Client: My target is a winged helix-turn-helix domain-containing protein from Bacteroides: MEIHLANLRYVYDSHEFYVDDRKIQVRPQSASLLLLFLKAPYYTVTKEEIISSLWRQGDSNAGDRVRRALSDLRAFFRENSVNLSIESSGYVHSLAVLKR

The starting design is an antibody Fv: VH: EVKLEESGGGLVQPGGSMKLSCAASGFSLSNYFMNWVRQSPEKGLEWVAEISNVANAQAIYYAESVKERFTILRDDSKSSVYLQMNSLRAEDTGIYYCSRIPTTPTSSRHFFMDVWGAGTTVTVSS VL: DIQMTQSPTSLSASVGETVTITCRTSENILFGVTWYQQKQGKSPQVLVYNEKKLADGVPSRFSGSGSGTQYSLKINSLQPEDFGTYYCQHWVHFLSTFGGGTKLEIK

Computed backbone of the complex, before any changes:
């Protein structure tokens, strides 16, 4: 079973990511965040959902960690030519397909 | 008053076709994800199809049981959603509801079907 | 595809009793389930979403709980107006699945 979105493909059984049919490695935190998005209703998550999914403890730095994780995932998309963006509106974040 | 009203149901023979309509009032349809959900005594509620809003390129999704036989359509200028049903089978018999997801850009975090119509009955029988 | 199994299929209980309806999924889900109530002859209405958040106007005798593969709707101090059919629902991205339903009859 697989998830396909834009030029990204995720294979459940092997836990592998592909971009344009090339297998790619994804840093563990970025992989966890990407999977959270891919499984979320309408590819949409909140800051609080990111915190609870990726980390067990909240602290004063949780907001900074969320911003860093989102920035890292955006960089991963750019570095690997993934046709996705993260659209943010306040505390809500969604995957969107880039027009190419 | 926010309201959805389905129409177009009735009796049809197996292999036949039918088009359902859903008229929306009291809100701007173009901002919302819209769904068809059907209900039968055997299966209860069964999701059929979804069409996303204009901002999400009106992407369309179908349940596997109806894929390639049913077509969901929206016409935001007429505040309407449609379901074209072809190659109908006895197991397609049921009450068909139109429903809305409260997924506007500023409030899209609450994922449930908040407004349902009263339904229209489709009977597929010889 | 995530399969959803709802139990019991039907249930009879008296006013004032506490009942629990369960929804099981074939694999872990991260965002919980949504619960609907459908009264006889009417369309469904949302009760609980995101596993435990009550929709506007829903009495506090309803509560949702669960995680992973098992989710429950609890109705404390059952009232005559609570009879009907209850459904759980889940999404994976844009694909939605309902449970098979639980018919609650009041003795």
């Amino acid at each position: 079973m697989e998830i396909h979105l834009a030029n990204l493909r995720y294979v459940y059984d092997s836990h592998e990511f592909y971009v344009d049919d090339r297998k790619i490695q994804v840093r563990p935190q970025s992989a966890s965040l990407l999977l959270l998005f891919l499984k979320a209703p309408y590819y949409t998550v909140t800051k609080e959902e990111i915190i609870s999914s990726l980390w067990r403890q909240g602290d004063s730095n949780a907001g900074d960690r969320v911003r860093r994780a989102l920035s890292d995932l955006r960089a991963f998309f750019r570095e690997n030519s993934v046709n996705l963006s993260i659209e943010s509106s306040g505390y809500v974040h969604s995957l969107a397909v880039l027009k190419r | 008053e926010v309201k959805l009203e389905e129409s177009g149901g009735g009796l049809v023979q197996p292999g036949g076709s039918m088009k359902l309509s859903c008229a929306a009032s009291g809100f701007s349809l173009s901002n919302y994800f819209m769904n068809w959900v059907r209900q039968s005594p055997e299966k209860g509620l069964e999701w059929v199809a979804e069409i996303s809003n204009v901002a999400n390129a009106q992407a369309i999704y179908y349940a596997e049981s109806v894929k390639e036989r049913f077509t969901i359509l929206r016409d935001d200028s007429k505040s309407s959603v449609y379901l074209q049903m072809n190659s109908l089978r006895a197991e397609d018999t049921g009450i068909y509801y139109c429903s809305r997801i409260p997924t506007t850009p500023t409030s899209s975090r609450h994922f449930f079907m908040d407004v349902w119509g009263a339904g229209t009955t489709v009977t597929v029988s010889s | 595809d995530i399969q959803m199994t709802q139990s019991p299929t039907s249930l009879s209980a008296s006013v004032g009793e506490t009942v629990t309806i369960t929804c099981r999924t074939s694999e872990n889900i991260l965002f919980g389930v949504t619960w609907y109530q459908q009264k006889q002859g009417k369309s469904p209405q949302v009760l609980v979403y995101n596993e435990k958040k009550l929709a506007d106007g829903v009495p506090s005798r309803f509560s949702g709980s669960g995680s992973g593969t098992q989710y429950s709707l609890k109705i404390n101090s059952l009232q005559p107006e609570d009879f009907g059919t209850y459904y759980c629902q889940h999404w994976v991205h844009f694909l939605s699945t309902f449970g098979g339903g639980t018919k609650l009859e009041i003795k």

How does it sit on the target?

Consultant: All structures and binding effects here are computed, not measured. Numbering runs sequentially along each chain.

The Fv gathers around target Tyr42, in a loop. VH Phe33, Glu50, Ile101 and Phe111 and VL Trp91 and Phe94 all touch it, with Glu50 and Trp91 also hydrogen-bonding to it. VL His93 pairs with that loop's backbone, while VL Phe31 and VH Arg109 reach target Glu49 on a helix.

Client: Claim: the VH Phe33→Ile mutant is a better binder than the starting design. Agree or disagree?

Consultant: Disagree; it is predicted to bind worse. This CDR-H1 ring rests against target Tyr42, and with isoleucine no reliable pose emerges. A branched side chain probably cannot reproduce the contact between rings.

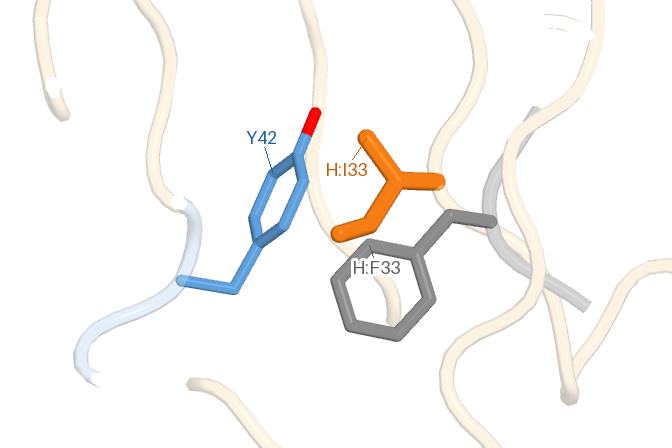
VH Phe33→Ile beside target Tyr42, with the old side chain gray, the new one orange and the target blue. Throughout, dashed lines are the polar contacts of just the one model drawn; the text goes by what most predictions agree on, which may be fewer bonds.

Client: What does VH Phe111→Asn do to affinity?

Consultant: It reduces predicted affinity. Phe111, in CDR-H3, lies against target Pro41, Tyr42 and Thr44. The mutant's placement is uncertain, plausibly because small, polar asparagine cannot cover that surface.

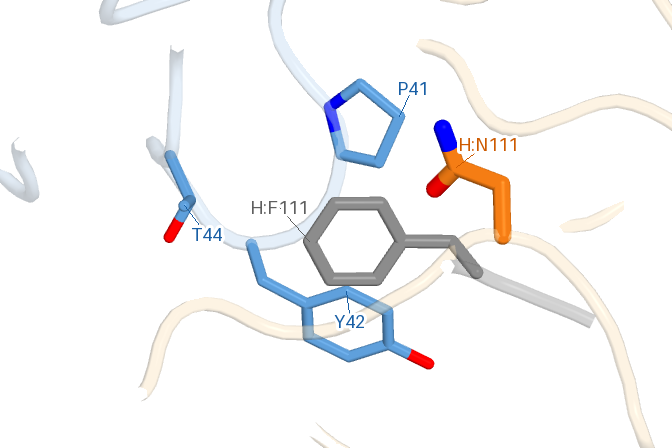
VH Phe111→Asn laid onto the parent's pose, with target Pro41, Tyr42 and Thr44.

Client: If we introduce VH Arg109→Gln, should we expect improvement?

Consultant: No, expect a decline. This CDR-H3 arginine leans on target Thr46 and Val92 and forms a salt bridge with Glu49. Glutamine is shorter and neutral, so lost reach and charge are likely causes, though the mutant has no dependable pose to inspect.

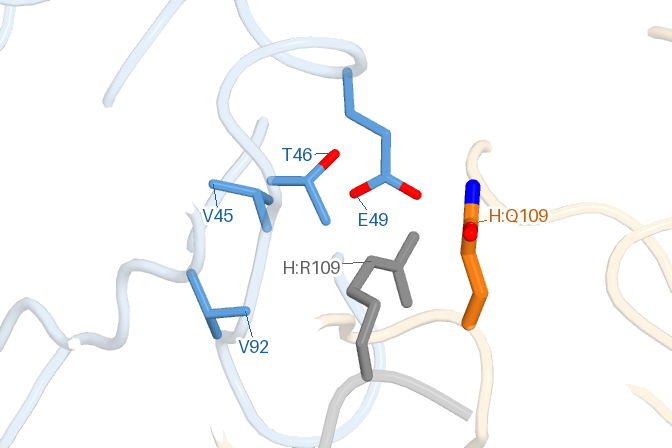
VH Arg109→Gln laid onto the parent's pose, with target Val45, Thr46, Glu49 and Val92.

Client: Is binding enhanced by VH Ile101→Ser?

Consultant: No, predicted binding is diminished. Ile101 gives CDR-H3 a nonpolar contact with target Tyr42. Serine leaves the pose unresolved, perhaps because it removes part of the wall around that ring.

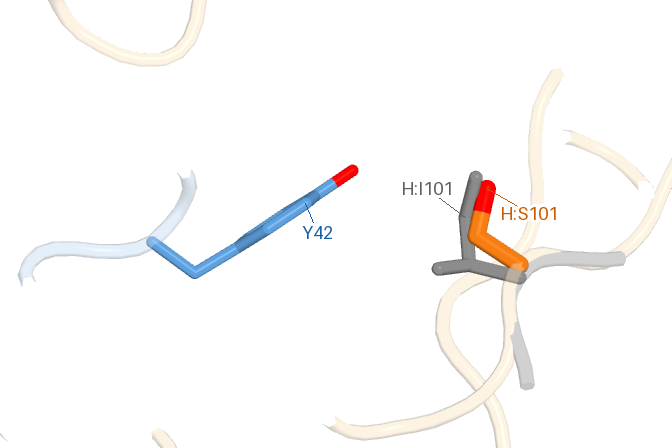
VH Ile101→Ser laid onto the parent's pose, with target Tyr42.

Client: Would VL Trp91→Gln be an affinity-maturing replacement?

Consultant: No, it erodes computed affinity. Trp91, in CDR-L3, presses against target Pro41 and Tyr42 and hydrogen-bonds to the latter. Glutamine can also form hydrogen bonds, yet the mutant cannot be placed reliably, suggesting that the broad ring matters.

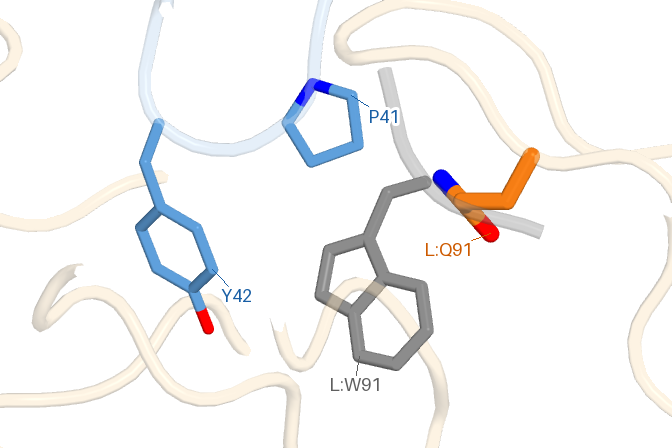
VL Trp91→Gln with target Pro41 and Tyr42.

Client: Does VL Phe94→Gln give the target a stronger partner?

Consultant: Yes, a stronger one is predicted, and this mutant becomes the parent sequence. Glutamine keeps this CDR-L3 position's contacts with target Tyr42 and Tyr43, while VH Tyr61, in the framework, gains a hydrogen bond to Tyr43. The slimmer, polar side chain may let those partners meet.

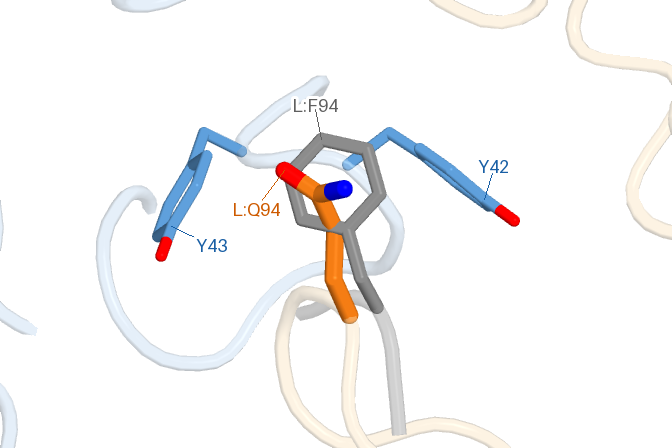
VL Phe94→Gln with target Tyr42 and Tyr43.

Client: Claim: VL Val92→Ile binds better than that parent sequence. Agree or disagree?

Consultant: Disagree; the prediction is about equal, so valine stays. Either side chain at this CDR-L3 position only grazes target Tyr12 and Lys39, so the added carbon apparently has little to do.

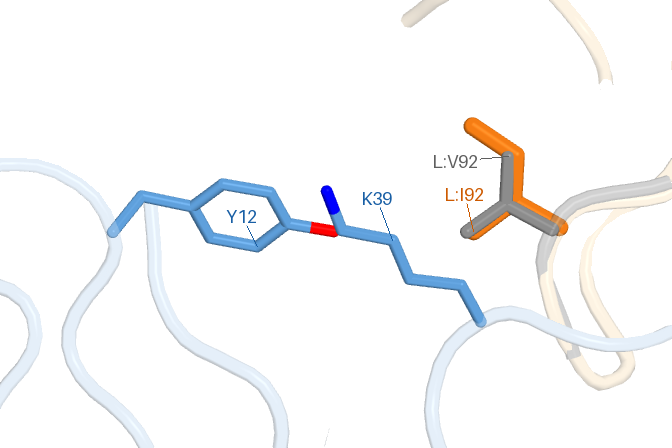
VL Val92→Ile with target Tyr12 and Lys39.

Client: What does VL Leu30→Tyr do to affinity?

Consultant: It leaves modelled affinity about the same, and leucine stays. This CDR-L1 position trades a faint contact with target Leu36 for an equally faint one with Glu49, as might be expected at the rim of an interface.

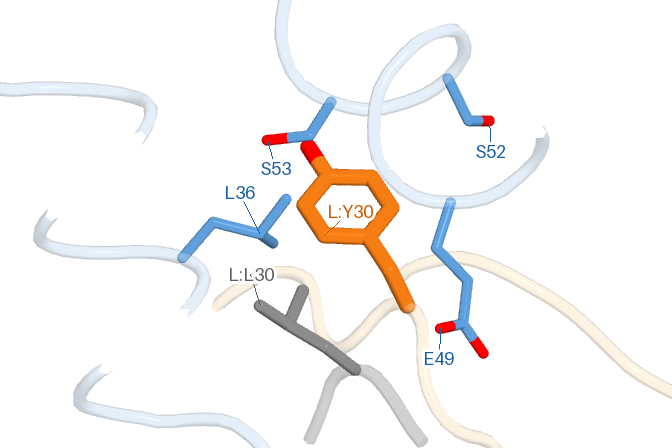
VL Leu30→Tyr with target Leu36, Glu49, Ser52 and Ser53.

Client: If we introduce VH Pro105→Val, should the binder improve?

Consultant: Yes, a large improvement is expected, and the replacement joins the parent sequence. The CDR-H3 proline has no consistent contact with the target, whereas valine settles against Tyr42. It probably helps enclose that ring, and removing proline's backbone constraint may also help the loop fit.

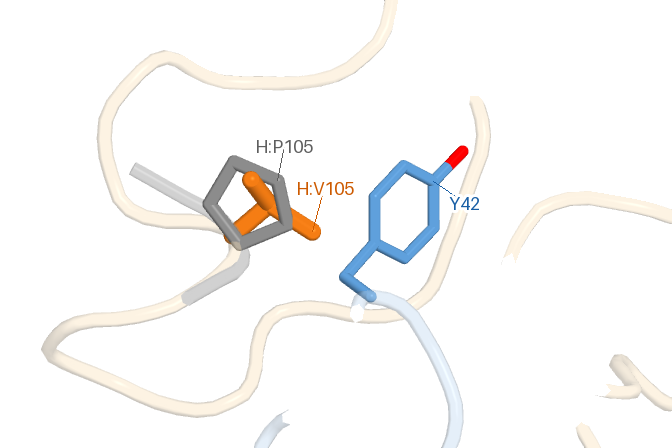
VH Pro105→Val with target Tyr42.

Client: On this new parent sequence, is binding enhanced by VL Val92→Ile?

Consultant: No, predicted binding is essentially unaltered. Isoleucine now makes real contact with target Lys39, where valine only skims Tyr12 and Lys39. That extra packing seems to add little, and valine remains.

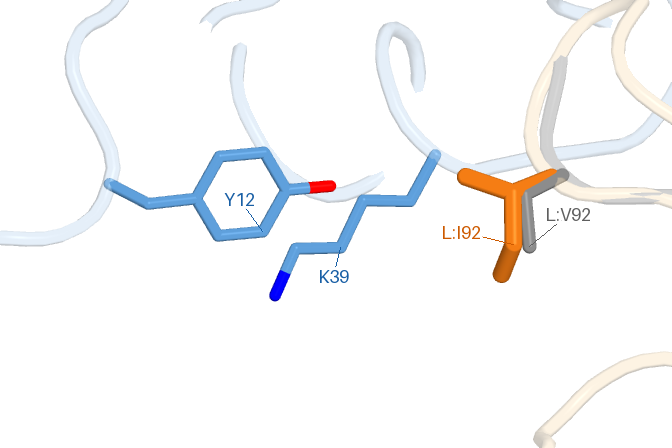
VL Val92→Ile beside target Tyr12 and Lys39.

Client: Would VH Thr103→Tyr mature affinity?

Consultant: No, it erodes predicted affinity severely. Thr103, in CDR-H3, has no lasting target contact, and tyrosine merely brushes target Tyr42 and Thr44. Meanwhile, VH Ile101 and Val105 come away from Tyr42, and VH Tyr61 loses its hydrogen bond to target Tyr43. The bulky ring appears to displace better contacts.

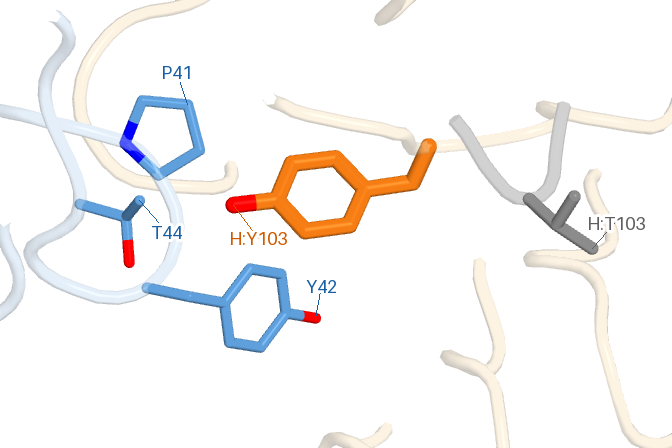
VH Thr103→Tyr with target Pro41, Tyr42 and Thr44, the parent laid onto the mutant's pose.

Client: Does VL His93→Phe make a stronger partner than the parent sequence?

Consultant: Yes, it is computed to be stronger, and it is carried forward. In the parent, this CDR-L3 histidine touches target Ile3 and Tyr43, hydrogen-bonds to Tyr43, and pairs backbone to backbone with Lys39, Ala40 and Tyr42.

Of those bonds, phenylalanine keeps only the one to Lys39, but it nestles among target Met1, Ile3, Tyr12, Leu35, Leu38 and Lys39. VL Phe31 also gains contact with Lys39, and VL Gln94 hydrogen-bonds to the backbone of Tyr42. Covering this largely hydrophobic patch plausibly outweighs the bonds given up.

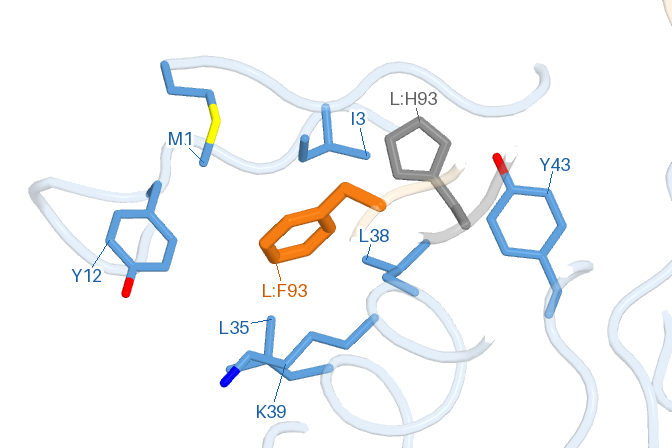
VL His93→Phe with target Met1, Ile3, Tyr12, Leu35, Leu38, Lys39 and Tyr43.

Client: Claim: VH Ser107→Lys makes a better binder. Agree or disagree?

Consultant: Disagree; it is predicted to bind far worse. Both residues at this CDR-H3 position hardly reach target Val92. Elsewhere, VL Phe31 loses target Val45, and VL Gln94 loses its packing against target Tyr42 while gaining a hydrogen bond to the Ala40 backbone. The long, charged lysine may shift the Fv, but its own contacts do not explain so large a drop.

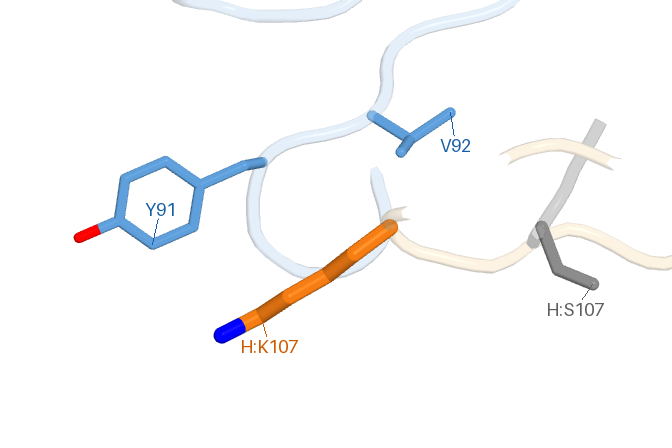
VH Ser107→Lys with target Tyr91 and Val92, the parent laid onto the mutant's pose.

Client: With VL Phe93 in place, what does VH Thr103→Tyr do to affinity?

Consultant: It sharply reduces predicted affinity again. Unlike threonine, tyrosine now rests on target Tyr42. VL Glu27 gains a hydrogen bond to target Tyr12, VL Gln94 gains one to the target's Ala40 backbone, and VL Val92 meets target Lys39.

However, VH Val105, Arg109 and Phe111 lose their packing against target Tyr42, Thr46 and Thr44, respectively. Both Tyr103 mutants separate Val105 from Tyr42, suggesting that the existing fit of CDR-H3 is worth more than the new contacts.

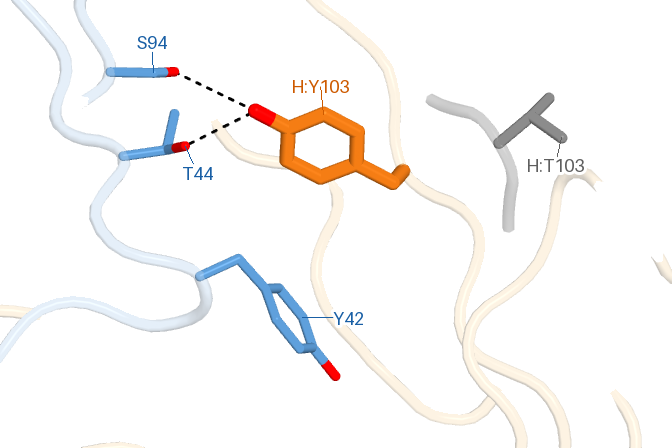
VH Thr103→Tyr with target Tyr42, Thr44 and Ser94, the parent laid onto the mutant's pose.

Client: If we introduce VL Phe31→Leu, should we expect improvement?

Consultant: No, expect a steep decline. This CDR-L1 ring spans target Leu36, Lys39, Ala40, Pro41, Val45 and Glu49, and leucine yields no trustworthy pose. Hydrophobicity alone seems insufficient without the ring's size and flat shape.

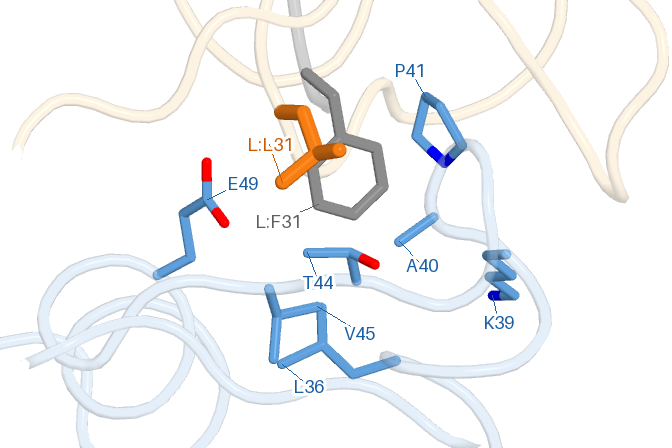
VL Phe31→Leu with target Leu36, Lys39, Ala40, Pro41, Thr44, Val45 and Glu49.

Client: Which design comes out best overall?

Consultant: The one combining VL Phe94→Gln, VH Pro105→Val and VL His93→Phe. It is predicted to bind far better than the start, with a confidently modelled interface.

Its sequence is: VH: EVKLEESGGGLVQPGGSMKLSCAASGFSLSNYFMNWVRQSPEKGLEWVAEISNVANAQAIYYAESVKERFTILRDDSKSSVYLQMNSLRAEDTGIYYCSRIPTTVTSSRHFFMDVWGAGTTVTVSS VL: DIQMTQSPTSLSASVGETVTITCRTSENILFGVTWYQQKQGKSPQVLVYNEKKLADGVPSRFSGSGSGTQYSLKINSLQPEDFGTYYCQHWVFQLSTFGGGTKLEIK

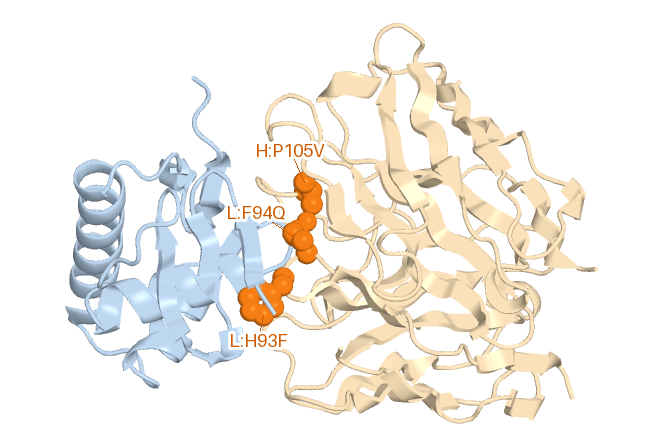
The final complex, with the target pale blue, the binder pale orange and the side chains that differ from the start as orange spheres.

Client: So what does this target want from a binder?

Consultant: The predictions favor enclosing target Tyr42 with aromatic rings at VH 33, VH 111 and VL 91, and branched nonpolar side chains at VH 101 and 105. VH Glu50 and Tyr61 add hydrogen bonds to target Tyr42 and Tyr43, respectively, though no mutant tests them.

Around that core, they favor phenylalanine at VL 31 and at VL 93, the latter on the hydrophobic patch around target Ile3 and Leu35. They also prefer arginine at VH 109, opposite target Glu49, and glutamine over phenylalanine at VL 94.

The larger side chains tried at VL 30 and 92 offer no predicted gain. The changes to avoid are shrinking the core's side chains, swapping VH Arg109 for neutral glutamine, and putting tyrosine at VH 103 or lysine at VH 107, where small residues with little target contact appear to let the rest of the interface fit.